Mutating a nanobody against Pseudomonas quinol monooxygenase YgiN

Target sequence, YgiN (possibly one domain of the protein): MFDQTVTQLALIRSRRGRSDELGAQLSTLLQPAHAAPGCLHCAVQRDAGDADLWLVHAVWSSRDALMSYLGSPQAQVFSVIIDNCSARELELRTLEGTFAAQEAAQRCAA

Starting nanobody (VHH) sequence: DVQLQASGGGSVQAGGSLRLSCVASQNTSRFSIVGWYRQVPGSQRERVALILLEVPLYAGSVEGRFTISRDNAKNSIYLQMNNLKPEDSAVYYCRALRRRFYWGQGTQVTVSS

Folding the sequences together gives this model.
Amino acid sequence: MFDQTVTQLALIRSRRGRSDELGAQLSTLLQPAHAAPGCLHCAVQRDAGDADLWLVHAVWSSRDALMSYLGSPQAQVFSVIIDNCSARELELRTLEGTFAAQEAAQRCAA
Amino acid sequence: DVQLQASGGGSVQAGGSLRLSCVASQNTSRFSIVGWYRQVPGSQRERVALILLEVPLYAGSVEGRFTISRDNAKNSIYLQMNNLKPEDSAVYYCRALRRRFYWGQGTQVTVSS
């Protein structure tokens, strides 16, 4: 049986010429997500080989924690990205399974 | 490609209700995001409601009055609109994400005072 942690992955392809704008928009998610109850890890990264492709990766202590964050005002940035069409493609996955952090990660404090 | 067909618009008195429907040409279980937007002449389309994965999100102006839902068995997305106000008058569009974003045709909602 998996533990109760869940991972939200978003794979997002920008419109041509809009990659830096998309990255800036996605990066505004980091501080609110880090501050949200139950957020164990979050990152926004661009694919090293494809400058238009971004990954948002967030790990939550429970599905309830993820759902609470998604319904909060702090998660409205996804709505803005969706509304203003900075992204031309978007794939979302919610994954279940064990999360284990190697050496206490300090990225949430920075 | 995905085609979306919106229906259920009409005229109603303030305080009344309408239910919008949007039928997809493909299996809606694959949509990560479904939603409803509306547009008044001279303005850009605005978000009314989304389901982001399983979480419904609402514009503040409709929260508590509108309910978005979907029924994947019927490949359908719904918007239940209660306690309608004249300012809710607009053309309503459904929208869905299956890797790319798709729009339905509009359906007119007119709320008279």

The site on the target has a helical part, including R63, M67, L70, Q76, F78, S79, I82 and D83, and a strand part, including R88 to L92. Residues are numbered sequentially along each chain, without an antibody numbering scheme. Every structure and outcome described here is computed, and none is measured.

At the start, the binder's CDR1 loop lies against target I82 and L92, and CDR2 touches target M67, L70, F78 and L92. CDR3 runs beside target E89 and L90 and reaches I82, while the binder's framework residues Y37 and R47 bond to target D83. Each round mutates the parent, meaning the best design so far, and is compared with it.

Round 1. How would binding to the target shift if the binder took on R100E? Result: It would probably not shift. In CDR3, R100 forms a salt bridge with target E89 but also sits near the positive target R88. Glutamate removes both the attraction and that repulsion, and puts a negative charge beside E89. The level outcome suggests that the charge at this position counts for little overall. The starting design remains the parent.

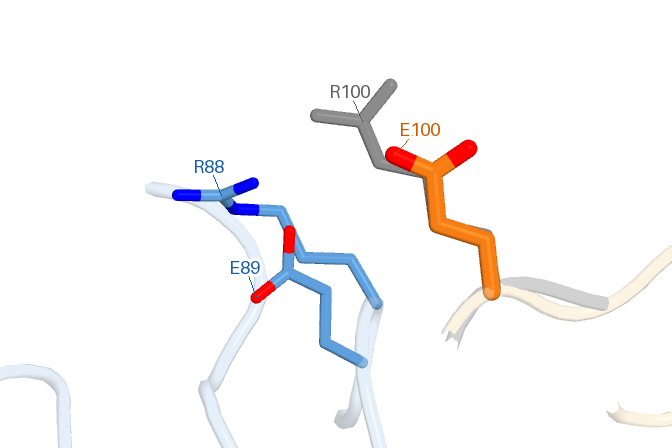
R100E beside target R88 and E89, with the old side chain gray, the new one orange and target residues blue, as in all the close-ups. Throughout, dashed lines are the polar contacts of just the one model drawn; the text counts only contacts that most of the models share.

Round 2. What happens to binding of the target when the binder carries S32P+L52V+L57Y? Result: Binding probably stays level. In CDR1, proline keeps serine's contact with target L92. In CDR2, the shorter V52 still reaches target F78 but loses L70. Y57 hydrogen-bonds to the backbone of target L70 and rests on Q76, where leucine only grazed L70. Contacts come and go elsewhere too, so gains and losses may cancel. The parent is unchanged.

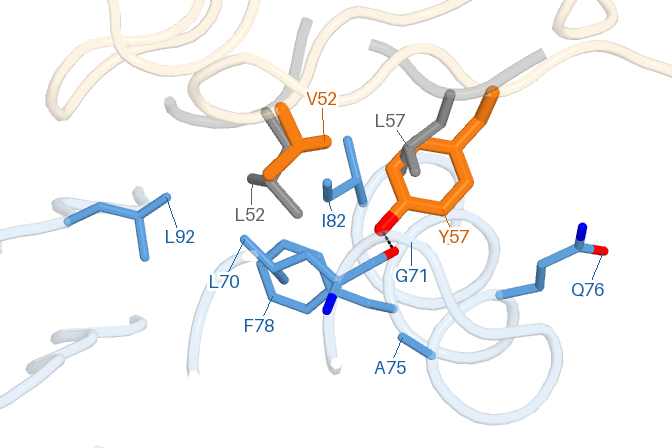
L57Y and L52V, with target L70, Q76, F78 and L92.

Round 3. Does I33W+L52N+L57Y improve binding to the target? Result: No, it is predicted to be roughly neutral. I33 in CDR1 lies against target I82 and L92, whereas the larger tryptophan spreads over F78, S79, I82 and L90. The polar N52 gives up leucine's hydrophobic packing on target L70 and F78, and Y57 repeats its contacts from round 2. The new packing may only compensate for what position 52 loses. None of these mutations is kept.

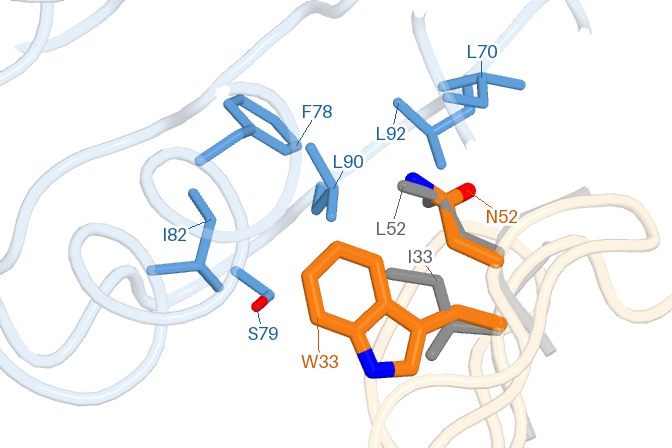
I33W and L52N, with target L70, F78, I82, L90 and L92.

Round 4. Does S32W+L97F+R100Y reduce binding to the target? Result: Yes, predicted binding falls sharply. In the parent, S32, L97 and R100 touch target L92, L90 and E89 respectively, all on one strand. The variant cannot be placed on the target with confidence, so its contacts are unknown. Three aromatic rings may be too much bulk along this strand, but no single mutation can be blamed. The parent stays.

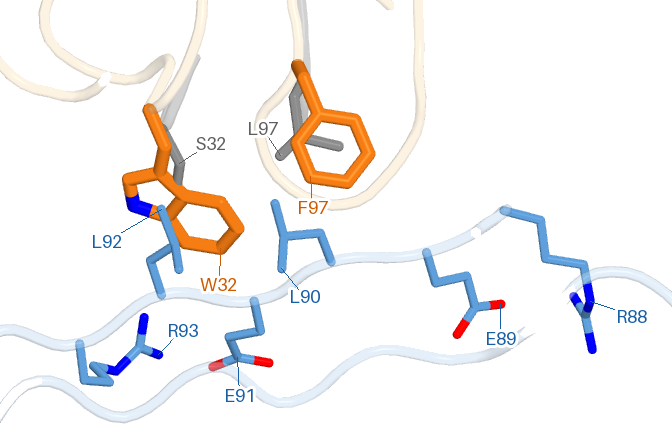
S32W and L97F beside the target stretch from R88 to R93.

Round 5. What is the binding outcome of L57Q? Result: A predicted improvement. Leucine at this CDR2 position only brushes target L70. Glutamine hydrogen-bonds to the L70 backbone and to target S79, and lies against Q76. Its amide can both donate and accept hydrogen bonds, which seems to suit this polar patch. Tyrosine, tried alongside other mutations in rounds 2 and 3, did not bond to S79. L57Q is carried forward into the new parent.

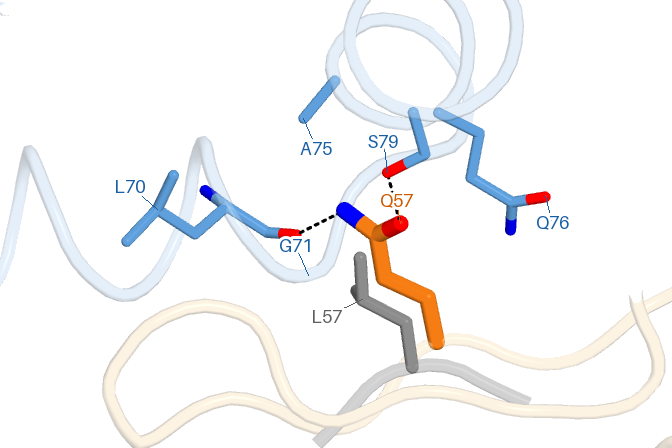
L57Q, with target L70, Q76 and S79.

Round 6. Is the Q57N+R100K variant a stronger binder? Result: No, it is predicted to be weaker. Asparagine has the same amide on a side chain one carbon shorter. It loses glutamine's hydrogen bonds and only skims target Q76 and S79. K100 touches target E89 without arginine's salt bridge. Since position 100 tolerated a charge reversal in round 1, the shorter reach at 57 is the likelier cause, though it is not tested alone. The parent keeps Q57 and R100.

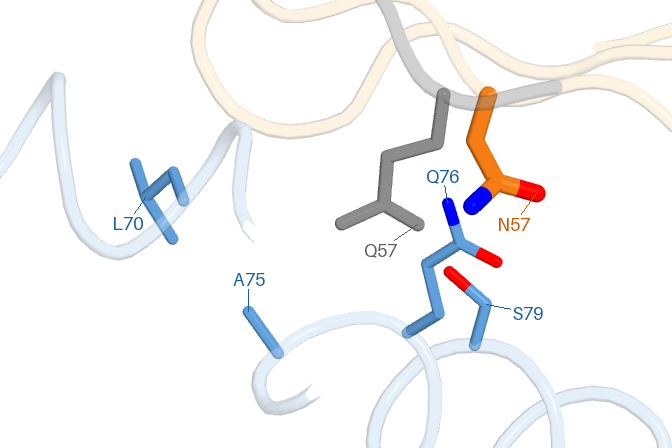
Q57N, with target L70, Q76 and S79.

Round 7. How would binding to the target shift if the binder took on Y58T? Result: It would probably stay about the same. At this CDR2 position, both tyrosine and threonine make only glancing contact with target Q76. The ring appears to add little to the interface. The mutation is not adopted.

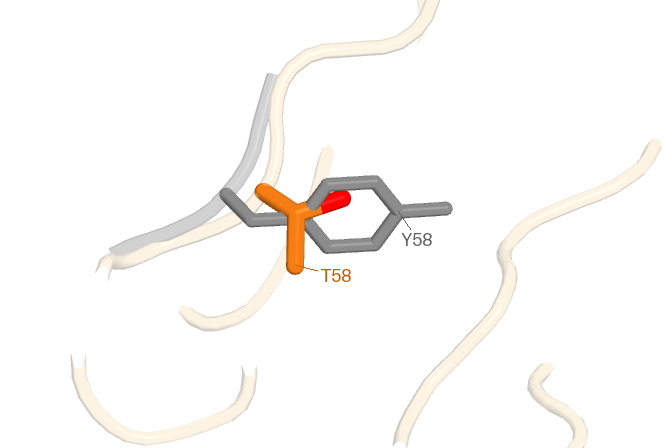
Y58T, with no target residue close enough to be drawn.

Round 8. What happens to binding of the target when the binder carries E54Y+Y58H+R99F? Result: Binding probably deteriorates. In CDR2, E54 has a salt bridge with target R63, which tyrosine trades for packing on R63 and M67. H58 stays at the fringe, near target Q76. In CDR3, F99 keeps the backbone-to-backbone hydrogen bond with target L90 and adds contact with E91. The lost charge pair is a plausible cause, but the other mutations may share in it. The parent stands.

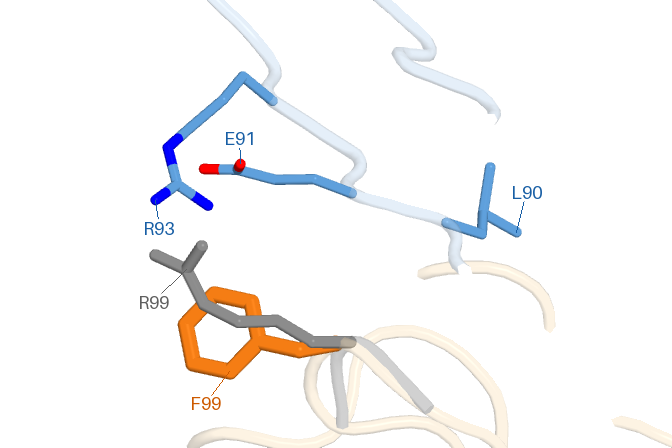
R99F, with target L90, E91 and R93.

Round 9. Does Q57L+R98L+R100E improve binding to the target? Result: No, it is expected to make binding worse. Back at position 57, leucine touches target G71 but cannot make glutamine's side-chain hydrogen bonds. R98 in CDR3 has no stable contact, and L98 hardly reaches target L90. E100 replaces the salt bridge to target E89 with a like-charge pairing, and binder F101 slips off target L90. Undoing round 5 probably accounts for at least part of the loss. The variant is dropped.

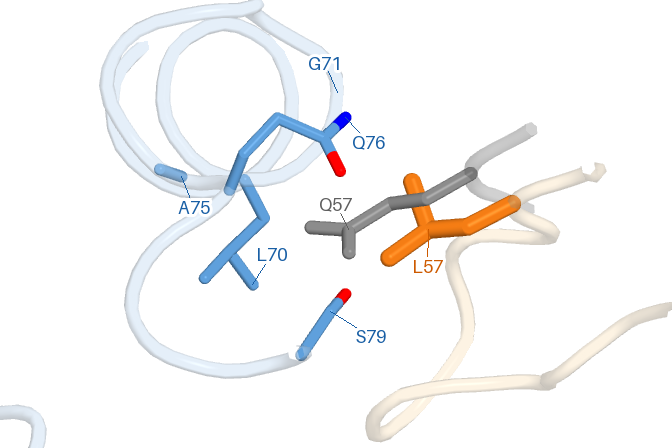
Q57L, with target L70, G71, Q76 and S79.

Round 10. Does L50V+L97F+R99K reduce binding to the target? Result: Yes, the prediction is that it does. V50 in CDR2, like leucine, only grazes target S79, and K99 keeps the backbone bond to target L90. F97 touches target E89 as well as the L90 that leucine covered, while binder F101 loses its own contact with L90. The new ring may be crowding F101, although this round cannot separate the mutations. The parent is retained.

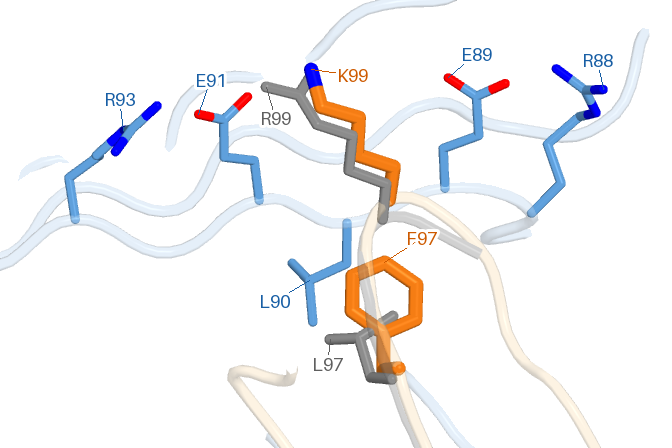
R99K and L97F, with target E89, L90 and E91.

Round 11. What is the binding outcome of V55L? Result: A predicted reduction. V55 in CDR2 sits against target M67 and L70, and leucine keeps only L70. Elsewhere, binder Q57 leaves target Q76, and binder R95 exchanges a salt bridge with target D83 for a hydrogen bond to the I82 backbone. Binder I33 gains contact with I82. The longer side chain seems to shift how the binder sits, at a net cost in this parent, which keeps V55.

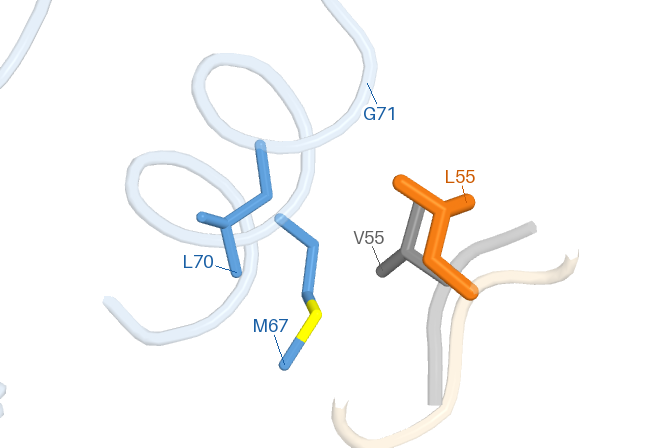
V55L, with target M67, L70 and G71.

Round 12. Is the L52M+R99I+F101N variant a stronger binder? Result: No, the modelled binding is weaker. M52 keeps target F78 and swaps L70 for L92. I99 preserves the backbone bond to target L90 and touches E89. F101 in CDR3 covers the hydrophobic target residues I82 and L90, whereas the small, polar asparagine only skims A87. Binder R47 also loses its salt bridge with target D83. Either loss could contribute, and the parent stays.

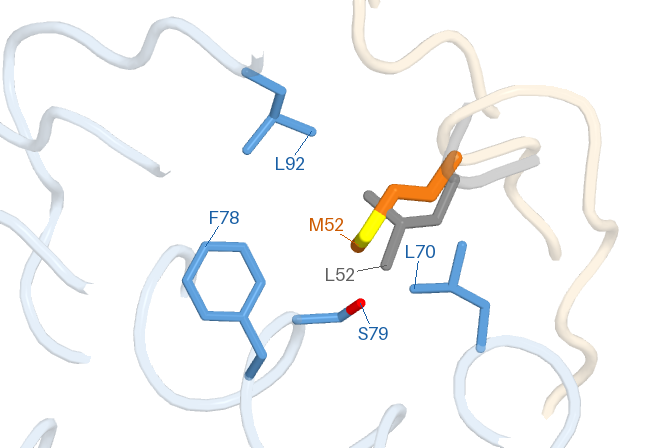
L52M, with target L70, F78 and L92.

Round 13. How would binding to the target shift if the binder took on L97I+R99S? Result: It would probably hold steady. Isoleucine rests on target L90 as leucine does. S99 keeps the hydrogen bond to L90, which uses backbone atoms and so needs no long side chain. Binder F101 picks up contacts with target A87, R88 and E89, with no clear net benefit. The pair is not carried forward.

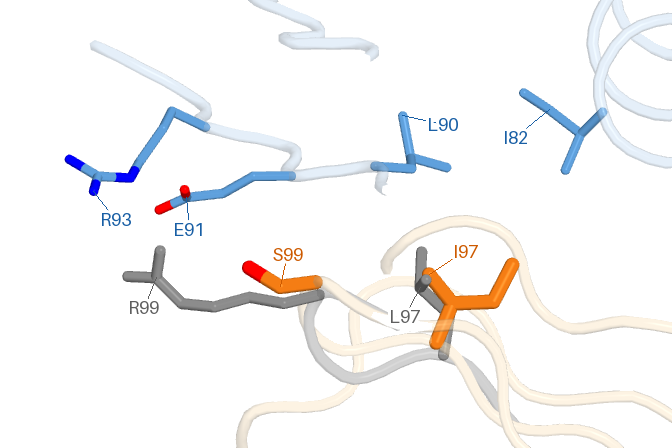
R99S and L97I, with target I82, L90 and E91.

Round 14. What happens to binding of the target when the binder carries L50S+L52F+L97F? Result: Binding probably weakens. S50 loses leucine's faint contact with target S79. F52 adds target L92 to the L70 and F78 that leucine already touched, and F97 stays on target L90. The salt bridge from binder R47 to target D83 disappears, as in round 12. Extra aromatic bulk may disturb the fit, or serine may give neighbouring residues less support. The parent is unchanged.

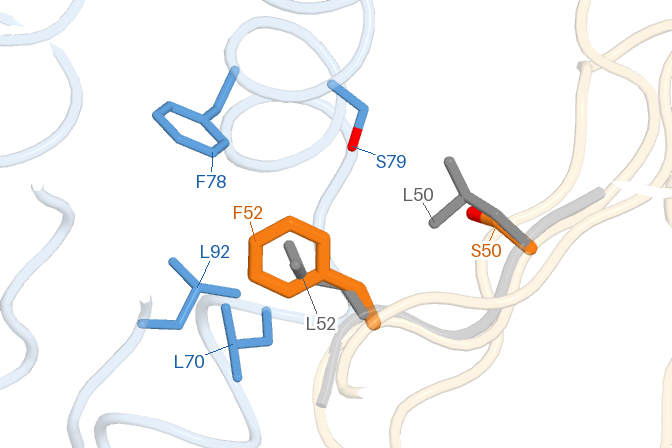
L52F and L50S, with target L70, F78, S79 and L92.

Round 15. Does L97I+R98D improve binding to the target? Result: Yes, according to the prediction. I97 keeps leucine's contact with target L90, and D98 just brushes L90 where arginine had no lasting contact. Nearby, binder R99 settles against target E89, and binder F101 against R88 and E89. D98 may help by easing repulsion within an arginine-rich CDR3. However, F101 made similar gains in the neutral round 13, so the contacts do not fully explain the outcome. Both mutations enter the parent.

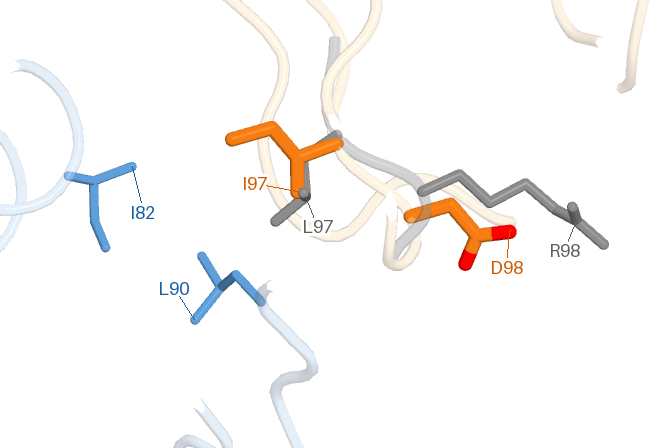
L97I and R98D, with target I82 and L90.

Round 16. Does S32T+V55L+R95L reduce binding to the target? Result: No, it increases predicted binding. T32 stays on target L92, and L55 again keeps target L70 but loses M67. In CDR3, L95 gives up arginine's salt bridge with target D83 and only grazes I82. Binder I33 gains target I82 and L90, and binder Y37 gains I82. Meanwhile, binder Q57 loses its hydrogen bonds and binder L53 leaves target L70. Closer hydrophobic packing around I82 may outweigh these losses. V55L alone was unfavorable in round 11, so its partners or the changed parent apparently matter. All three mutations are carried forward.

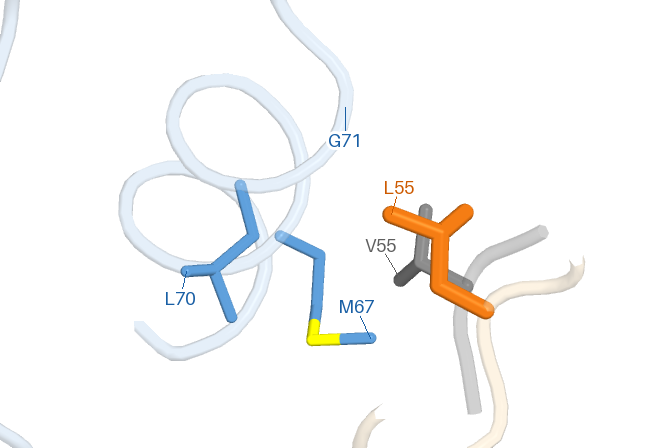
V55L, with target M67, L70 and G71.

Round 17. What is the binding outcome of T28V? Result: No meaningful shift is predicted. Neither threonine nor valine at this CDR1 position stays in touch with the target, so replacing a hydroxyl with a methyl group has little to act on. The parent keeps T28.

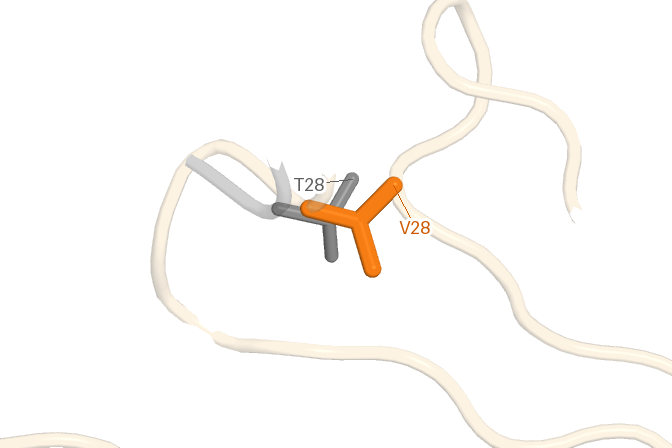
T28V, with no target residue near enough to be drawn.

Round 18. Is the T32F variant a stronger binder? Result: No, it is computed to be weaker. Phenylalanine keeps threonine's contact with target L92 and also reaches E91, but the neighbouring binder I33 comes off target L90. The ring may hold CDR1 away from the strand, which would also fit the outcome with tryptophan in round 4. T32 stays.

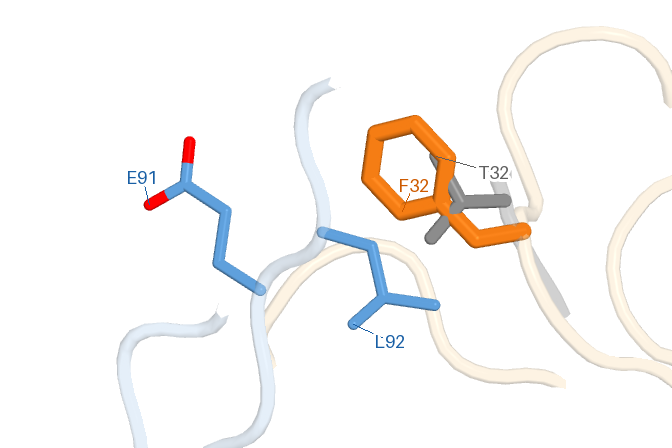
T32F, with target E91 and L92.

Round 19. How would binding to the target shift if the binder took on T32S? Result: It would probably not shift. Serine touches target L92 just as threonine does, so the extra methyl group seems dispensable. This suggests that S32T did little in round 16, leaving R95L, perhaps together with V55L, as the likelier source of that gain. The parent is kept.

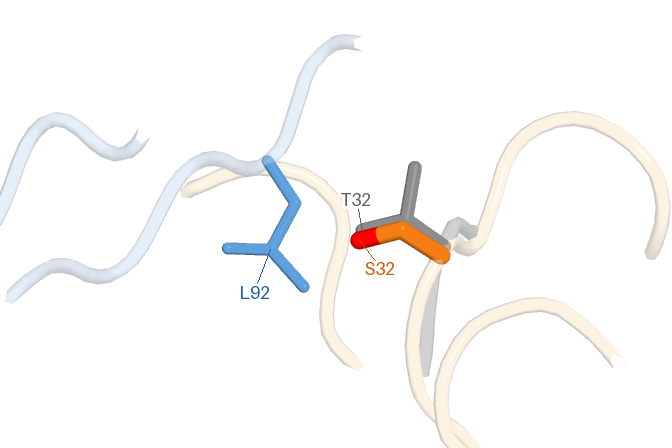
T32S beside target L92.

The best design comes from round 16 and carries S32T+V55L+L57Q+R95L+L97I+R98D. Its predicted binding is far better than that of the starting design, and its interface is modelled with confidence.

Final sequence: DVQLQASGGGSVQAGGSLRLSCVASQNTSRFTIVGWYRQVPGSQRERVALILLELPQYAGSVEGRFTISRDNAKNSIYLQMNNLKPEDSAVYYCLAIDRRFYWGQGTQVTVSS

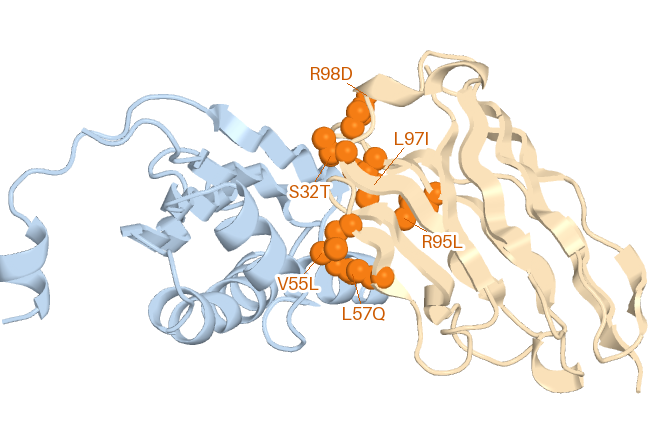
The whole final complex, with the target pale blue, the binder pale orange and the side chains that differ from the start as orange spheres.

Against this target, the predictions favor close hydrophobic packing on I82, L90 and L92. Binder I33, I97 and F101 supply much of it, with L53 on target L92 and L55 on target L70. Position 32 suits a small residue such as serine or threonine. Leucine at 95 and aspartate at 98 belong to favored combinations, though neither is tested alone.

Around this core, the predictions favor keeping binder Y37 and R47 on target D83, an acidic residue at 54 opposite target R63, and the backbone of position 99 bonded to target L90. Glutamine is the preferred residue at 57, although its hydrogen bonds are absent from the final model. Positions 28, 58 and 100 look tolerant of the substitutions tried.

The predictions argue against large aromatic residues at 32. With less certainty, because these mutations only appear in combinations, they also argue against phenylalanine at 97 and a small polar residue at 101. A bulky side chain that adds contacts of its own is best avoided when it costs a neighbour its hold on target L90.